Designing a minibinder against a DUF4440 domain-containing protein

The starting design is an 83-residue helical minibinder against a DUF4440 domain-containing protein from Pseudomonadota.

Target: MTITLNFQPIDKIRKQVKSKLWLGLVMATSLTVPTLANAEITQRDIDNYATAMAAAANAKSISRVASLVADDALISVSRKGKTTTLNKSNYLNLLQNNWSKATQYRYDIQLNNVVSSGNQAKADAVTTEVIVENNGTTRLVTTSRITFTKSGNSVLLSRAISQLVIEKH

Starting design: SEEDEEELERLVLELLDAMEEKDVERYLEVAERYIRLAWRRGVSDRAISRFFNYIEFNGGAPDEIEERFLRRWMRLLRERERQ

Predicted complex (target, then binder):
């Protein structure tokens, strides 16, 4: 009986919504939604992840990218209504394939709208990969929700739910 | 207006109910109503997205709700850009 074992954070959210102060803050000024008090992952940790991942991918360094991805990570990617789930190894292989095709490769990731609780955080992400080949350029734009987990002093990607758009020029 | 704020509150509570029941279709229907009302009230896209991150993360949303919400949100954003 799984549902009877959870006095879930959802009841906490219900109480917050009914207080009217919380809803007013969300509505009136685009203020940030309240974070939970015991968050171990900071905005600086998230900023550092974004910088490190972009640097690693732009250097085409599989070991540096791997160090930013949890060993049990699952990354789902949807395109045109079809979803594929990648483990860490699958994800790293796809990056290497993109690098091998490219005469030039660029990687950018923007993380926004971070929410944190305990050793986990979730953020909106937009990842852009530009793969320049002899006969054209492919732009991969991935819009994601990424879940991070903290391991020691490091913040690792542990889950992503993503929508992919491919643009060819 | 106070009527809009009361409606937004009702919609949020219904989102939480649908999430807890894992009722994906009801969640998406209510989410779209919430988003359109929030837009009429001048709430930014950033604030809306952060709000859904908050309730889905802290409410323990199943993967299907998160995936289907992201797809619907991207569609709604594209529709708004055409106006």
């Amino acid at each position: 009986m799984t549902i009877t074992l959870n006095f879930q954070p959802i009841d906490k959210i219900r109480k917050q919504v009914k207080s009217k102060l919380w809803l007013g803050l969300v509505m009136a000024t685009s203020l940030t939604v309240p974070t939970l008090a015991n968050a171990e992952i900071t905005q600086r940790d998230i900023d550092n992840y974004a910088t490190a991942m972009a640097a690693a991918a732009n250097a085409k360094s599989i070991s540096r990218v791997a160090s930013l991805v949890a060993d049990d990570a699952l990354i789902s990617v949807s395109r045109k209504g079809k979803t594929t789930t990648l483990n860490k190894s699958n994800y790293l292989n796809l990056l290497q394939n993109n690098w091998s095709k490219a005469t030039q490769y660029r990687y950018d990731i923007q993380l926004n709208n971070v929410v944190s609780s305990g050793n986990q955080a979730k953020a909106d992400a937009v990842t852009t990969e530009v793969i320049v080949e002899n006969n054209g350029t492919t732009r991969l734009v991935t819009t994601s929700r990424i879940t991070f987990t903290k391991s020691g002093n490091s913040v690792l990607l542990s889950r992503a739910i993503s929508q992919l758009v491919i643009e060819k020029h | 207006s106070e009527e809009d704020e009361e409606e937004l509150e009702r919609l949020v509570l219904e989102l939480l109910d649908a999430m807890e029941e894992k009722d994906v279709e009801r969640y998406l229907e209510v989410a779209e109503r919430y988003i359109r009302l929030a837009w009429r009230r001048g709430v930014s896209d950033r604030a809306i997205s952060r709000f859904f991150n908050y309730i889905e993360f802290n409410g323990g949303a199943p993967d299907e709700i998160e995936e289907r919400f992201l797809r619907r949100w991207m569609r709604l954003l594209r529709e708004r850009e055409r106006q």

Binder helix 1 lies against target I10, I13, R14 and V17. Helix 3 reaches from target W22 and V26 to the strands bearing V115 and D124, while helix 4 crosses target K122, R145 and I161. All structures and binding changes here are computed, not measured. Each design alters the binder and is compared with the incumbent, the best so far.

Problem: Is M74Q predicted to harm or help the complex?

Solution: Harm it. In helix 4, methionine rests against target T143 and Q163, whereas the more polar glutamine keeps only T143. Several distant contacts also shift, so the cause may not be local.

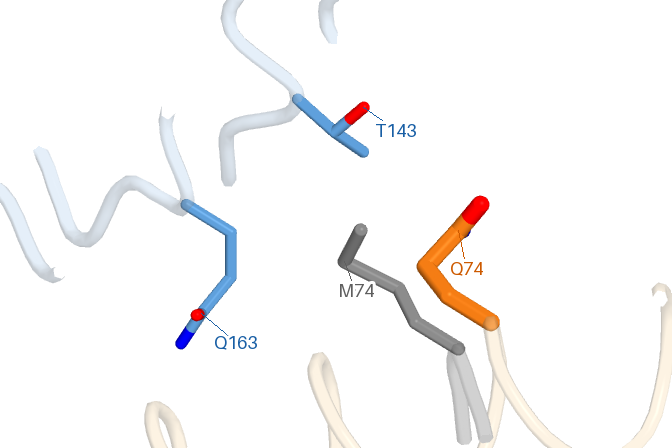
M74Q beside target T143 and Q163, with the old side chain gray, the new one orange and target residues blue. These views use one predicted model apiece and draw its polar contacts as dashes; some don't hold up in repeat predictions, and the text doesn't count them.

Problem: What is the expected affinity change for W39F?

Solution: None to speak of. Neither aromatic ring at this helix 2 position makes steady contact with the target. The start remains the incumbent.

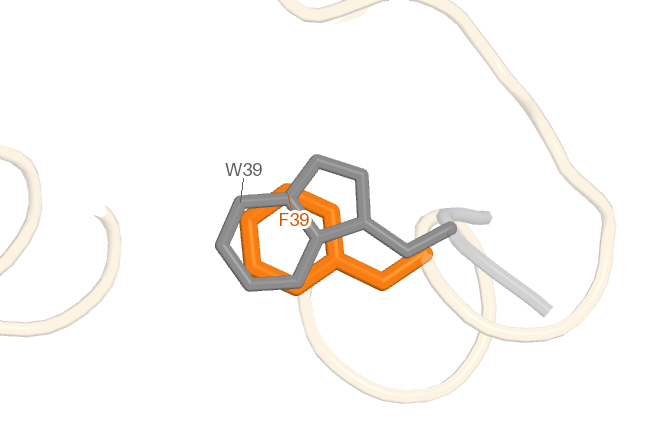
W39F, with no target residue close enough to draw.

Problem: Is binding predicted to improve with F57L and M74Q?

Solution: Yes, greatly, and both carry forward. In helix 3, F57 spans target V115–S117 and Q120–K122. Leucine here touches only the latter stretch, and neighboring binder N58 gains a hydrogen bond to target S117. Q74 again keeps only target T143. Since M74Q alone fares worse, the gain points to leucine, perhaps an easier fit against these strands than a rigid ring.

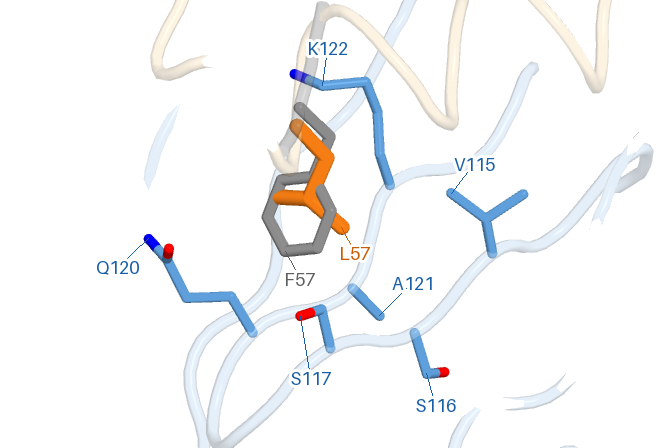
F57L beside target V115–S117 and Q120–K122.

Problem: Are E66K and E67Q harmful or helpful in the model?

Solution: Very harmful, leaving no reliable bound arrangement. In the incumbent's helix 4, E66 forms a salt bridge with target K122, while E67 hydrogen-bonds to target S76 and touches I161. Lysine facing lysine could repel, but the two changes are not separated here.

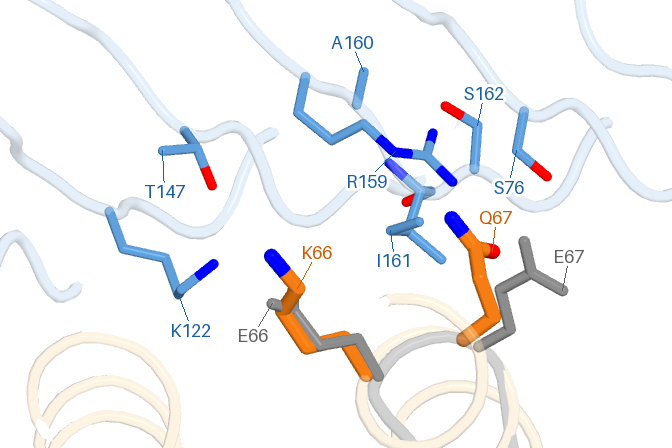
E66K and E67Q laid onto the earlier pose, near target S76, K122 and I161.

Problem: What affinity change is expected from R46E and E56Q?

Solution: An increase, and both join the incumbent. In helix 3, R46 only grazes target N112 and N113, whereas glutamate settles against N113. Q56 gives up a salt bridge to target R145 and merely brushes it and K122. These contacts do not clearly explain the gain, and neither change can claim it alone.

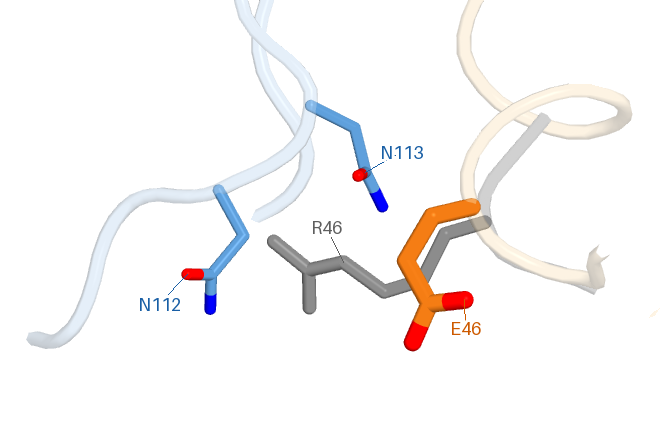
R46E beside target N112 and N113.

Problem: Does the modelled binder hold the target better with E20V?

Solution: No, about the same. Valine in helix 1 keeps glutamate's contact with target I10 but loses its salt bridge to R14, suggesting that this charge pair is dispensable.

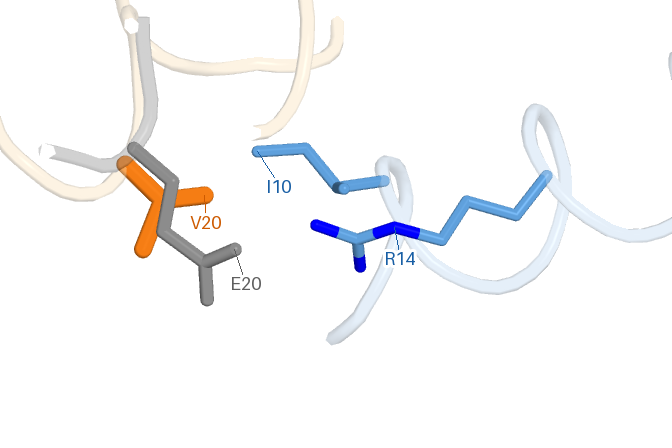
E20V beside target I10 and R14.

Problem: Is E20M predicted to be harmful or helpful?

Solution: Neither; roughly neutral. Methionine also touches target I10 without the bridge to R14, so a longer nonpolar side chain seems to add nothing. E20 stays.

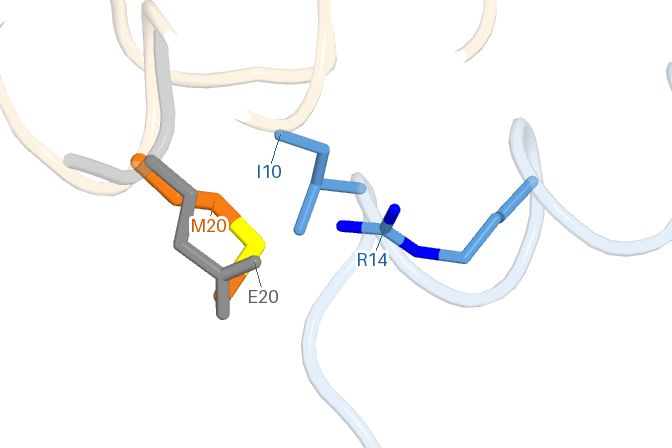
E20M beside target I10 and R14.

Problem: What is the expected affinity change for L16D?

Solution: A large decrease, with no dependable placement on the target. L16 in helix 1 nestles against target I10, I13 and R14. Aspartate probably fails because it puts a short, charged group into a largely oily patch, despite the nearby arginine.

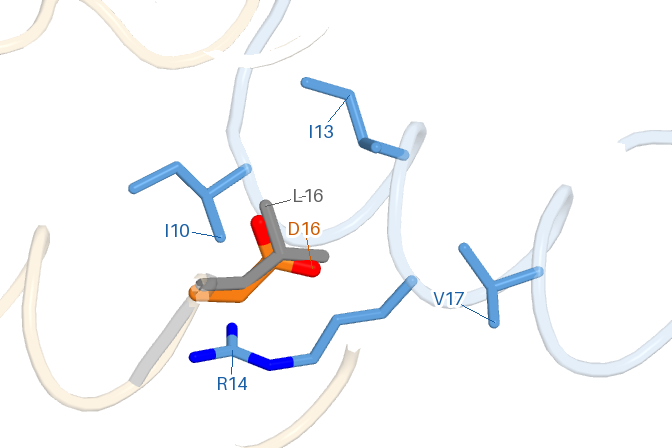
L16D laid onto the earlier pose, near target I10, I13, R14 and V17.

Problem: Is predicted binding better with E5K and E66S?

Solution: No, much worse. In helix 1, K5 keeps glutamate's contact with target L23 and adds M27. S66 loses the salt bridge to target K122 and scarcely reaches it or I161. That loss is a plausible cause, though E5K may contribute.

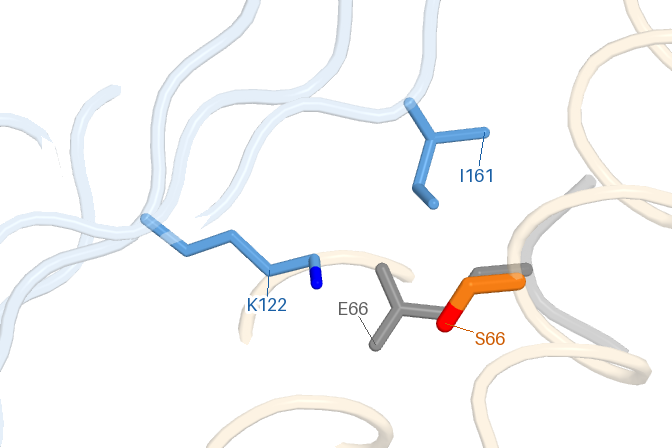
E66S beside target K122 and I161.

Problem: Do F51L and Q56I harm or help the modelled complex?

Solution: They harm it. In helix 3, F51 leans on target V26, but the smaller leucine only skims L25. I56 makes firmer contact with target K122 than glutamine does. Losing the ring may outweigh that, although neither change is tested alone.

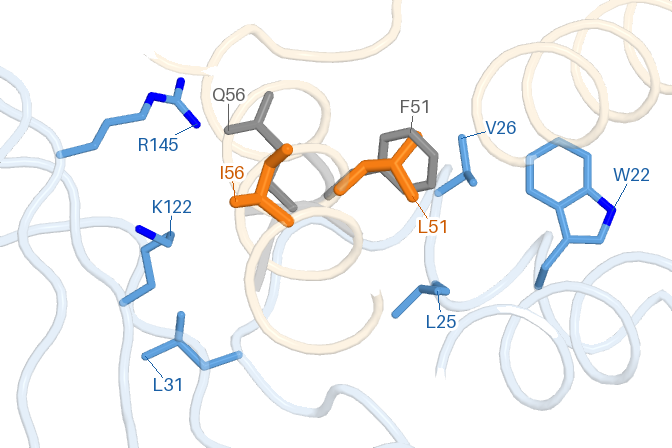
F51L and Q56I near target L25, V26, K122 and R145.

Problem: What affinity change is predicted for F69H?

Solution: Hardly any. Phenylalanine in helix 4 lies against target R145, and histidine hydrogen-bonds to it instead, apparently an even trade. F69 stays.

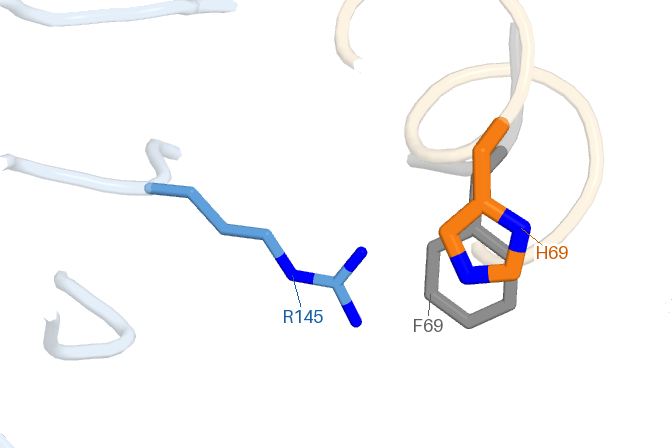
F69H beside target R145.

Problem: Is the binder expected to bind better with E67D?

Solution: No, worse. Glutamate here hydrogen-bonds to target S78 and T83 and touches I161. Aspartate keeps S78 and I161 but swaps T83 for Q163. With the charge unchanged, its shorter reach is the likely problem.

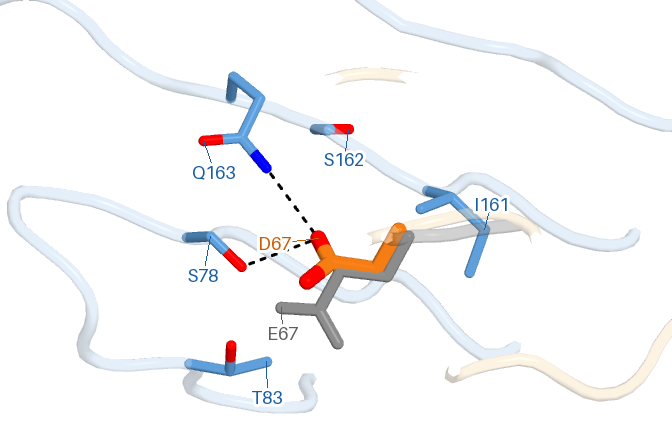
E67D beside target S78, T83, I161 and Q163.

Problem: Is E66M harmful or helpful in the prediction?

Solution: Very harmful. Methionine rests on target I161 but cannot replace the salt bridge to K122. This single change suggests that the charge pair matters, consistent with the designs carrying lysine or serine here.

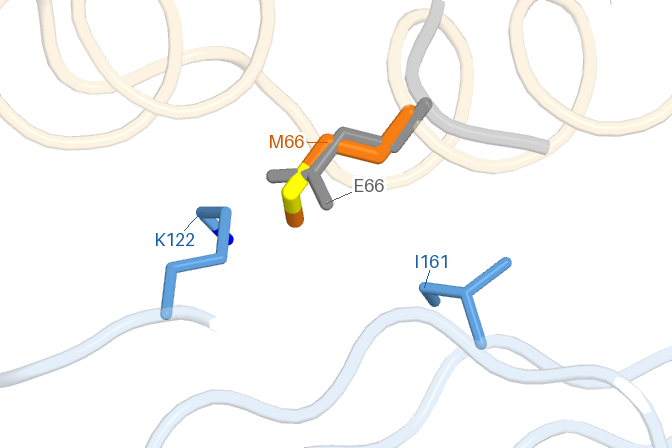
E66M beside target K122 and I161.

Problem: What is the expected affinity change for L16D with E46Q?

Solution: A steep decrease, and the model finds no convincing complex. In the incumbent, L16 meets target I10, I13 and R14, and E46 meets target N113. L16D alone does similar damage, so this says little about E46Q.

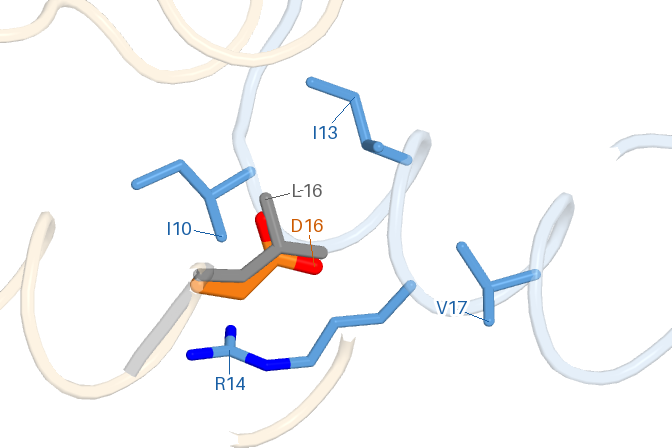
L16D overlaid on the earlier pose, near target I10, I13, R14 and V17.

Problem: Do E9D and E46Y give better predicted binding?

Solution: No, far worse. In helix 1, the shorter D9 still touches target V17 but exchanges a salt bridge to K20 for a hydrogen bond to the backbone of G24. Y46 keeps the contact with target N113, while binder Y54 loses its hydrogen bond to target Q16. Either change could be responsible.

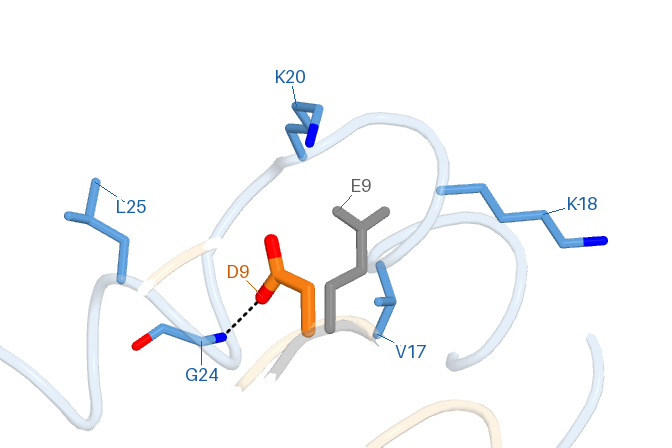
E9D near target V17, K20 and G24.

Problem: Is L70E predicted to harm or help the complex?

Solution: Help it, and the change is kept. Leucine in helix 4 lies across target T143 and I161–Q163. Glutamate retains I161 and forms a salt bridge with target R145, which also gains contacts with binder S49 and N53. An acid probably suits this positively charged patch better.

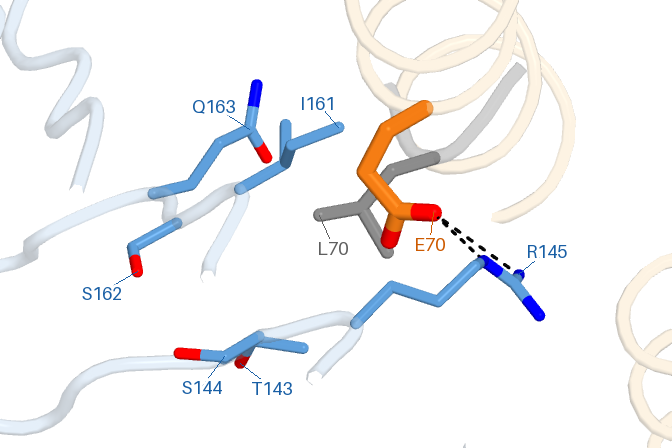
L70E near target T143, R145, I161 and Q163.

This last design is the overall best, carrying R46E, E56Q, F57L, L70E and M74Q. Its predicted binding is far better than the start's, and its interface is modelled with confidence.

Final design: SEEDEEELERLVLELLDAMEEKDVERYLEVAERYIRLAWRRGVSDEAISRFFNYIQLNGGAPDEIEERFERRWQRLLRERERQ

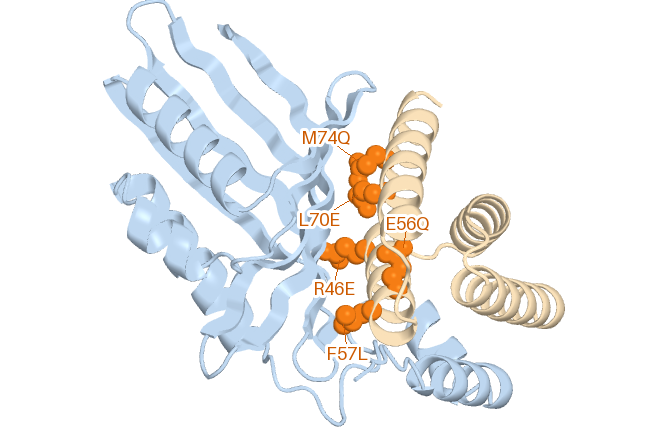
The final complex, target pale blue and binder pale orange, with side chains that differ from the start as orange spheres.

The predictions favor a binder that pairs nonpolar packing with well-placed acids. They favor leucine at binder position 16 against target I10 and I13, and leucine over phenylalanine at 57 against the strands around target S117 and K122. In helix 4 they favor glutamate at 66 for target K122, at 70 for target R145, and at 67, near target I161, where aspartate fares worse. Binder S49, N53 and Y54 supply hydrogen bonds, though their importance is untested.

Binder positions 20, 39 and 69 tolerate the replacements tried. The predictions argue against aspartate at 16 and against removing the negative charge at 66. Less certainly, since they are changed only in pairs, binder E9 and F51 look worth keeping.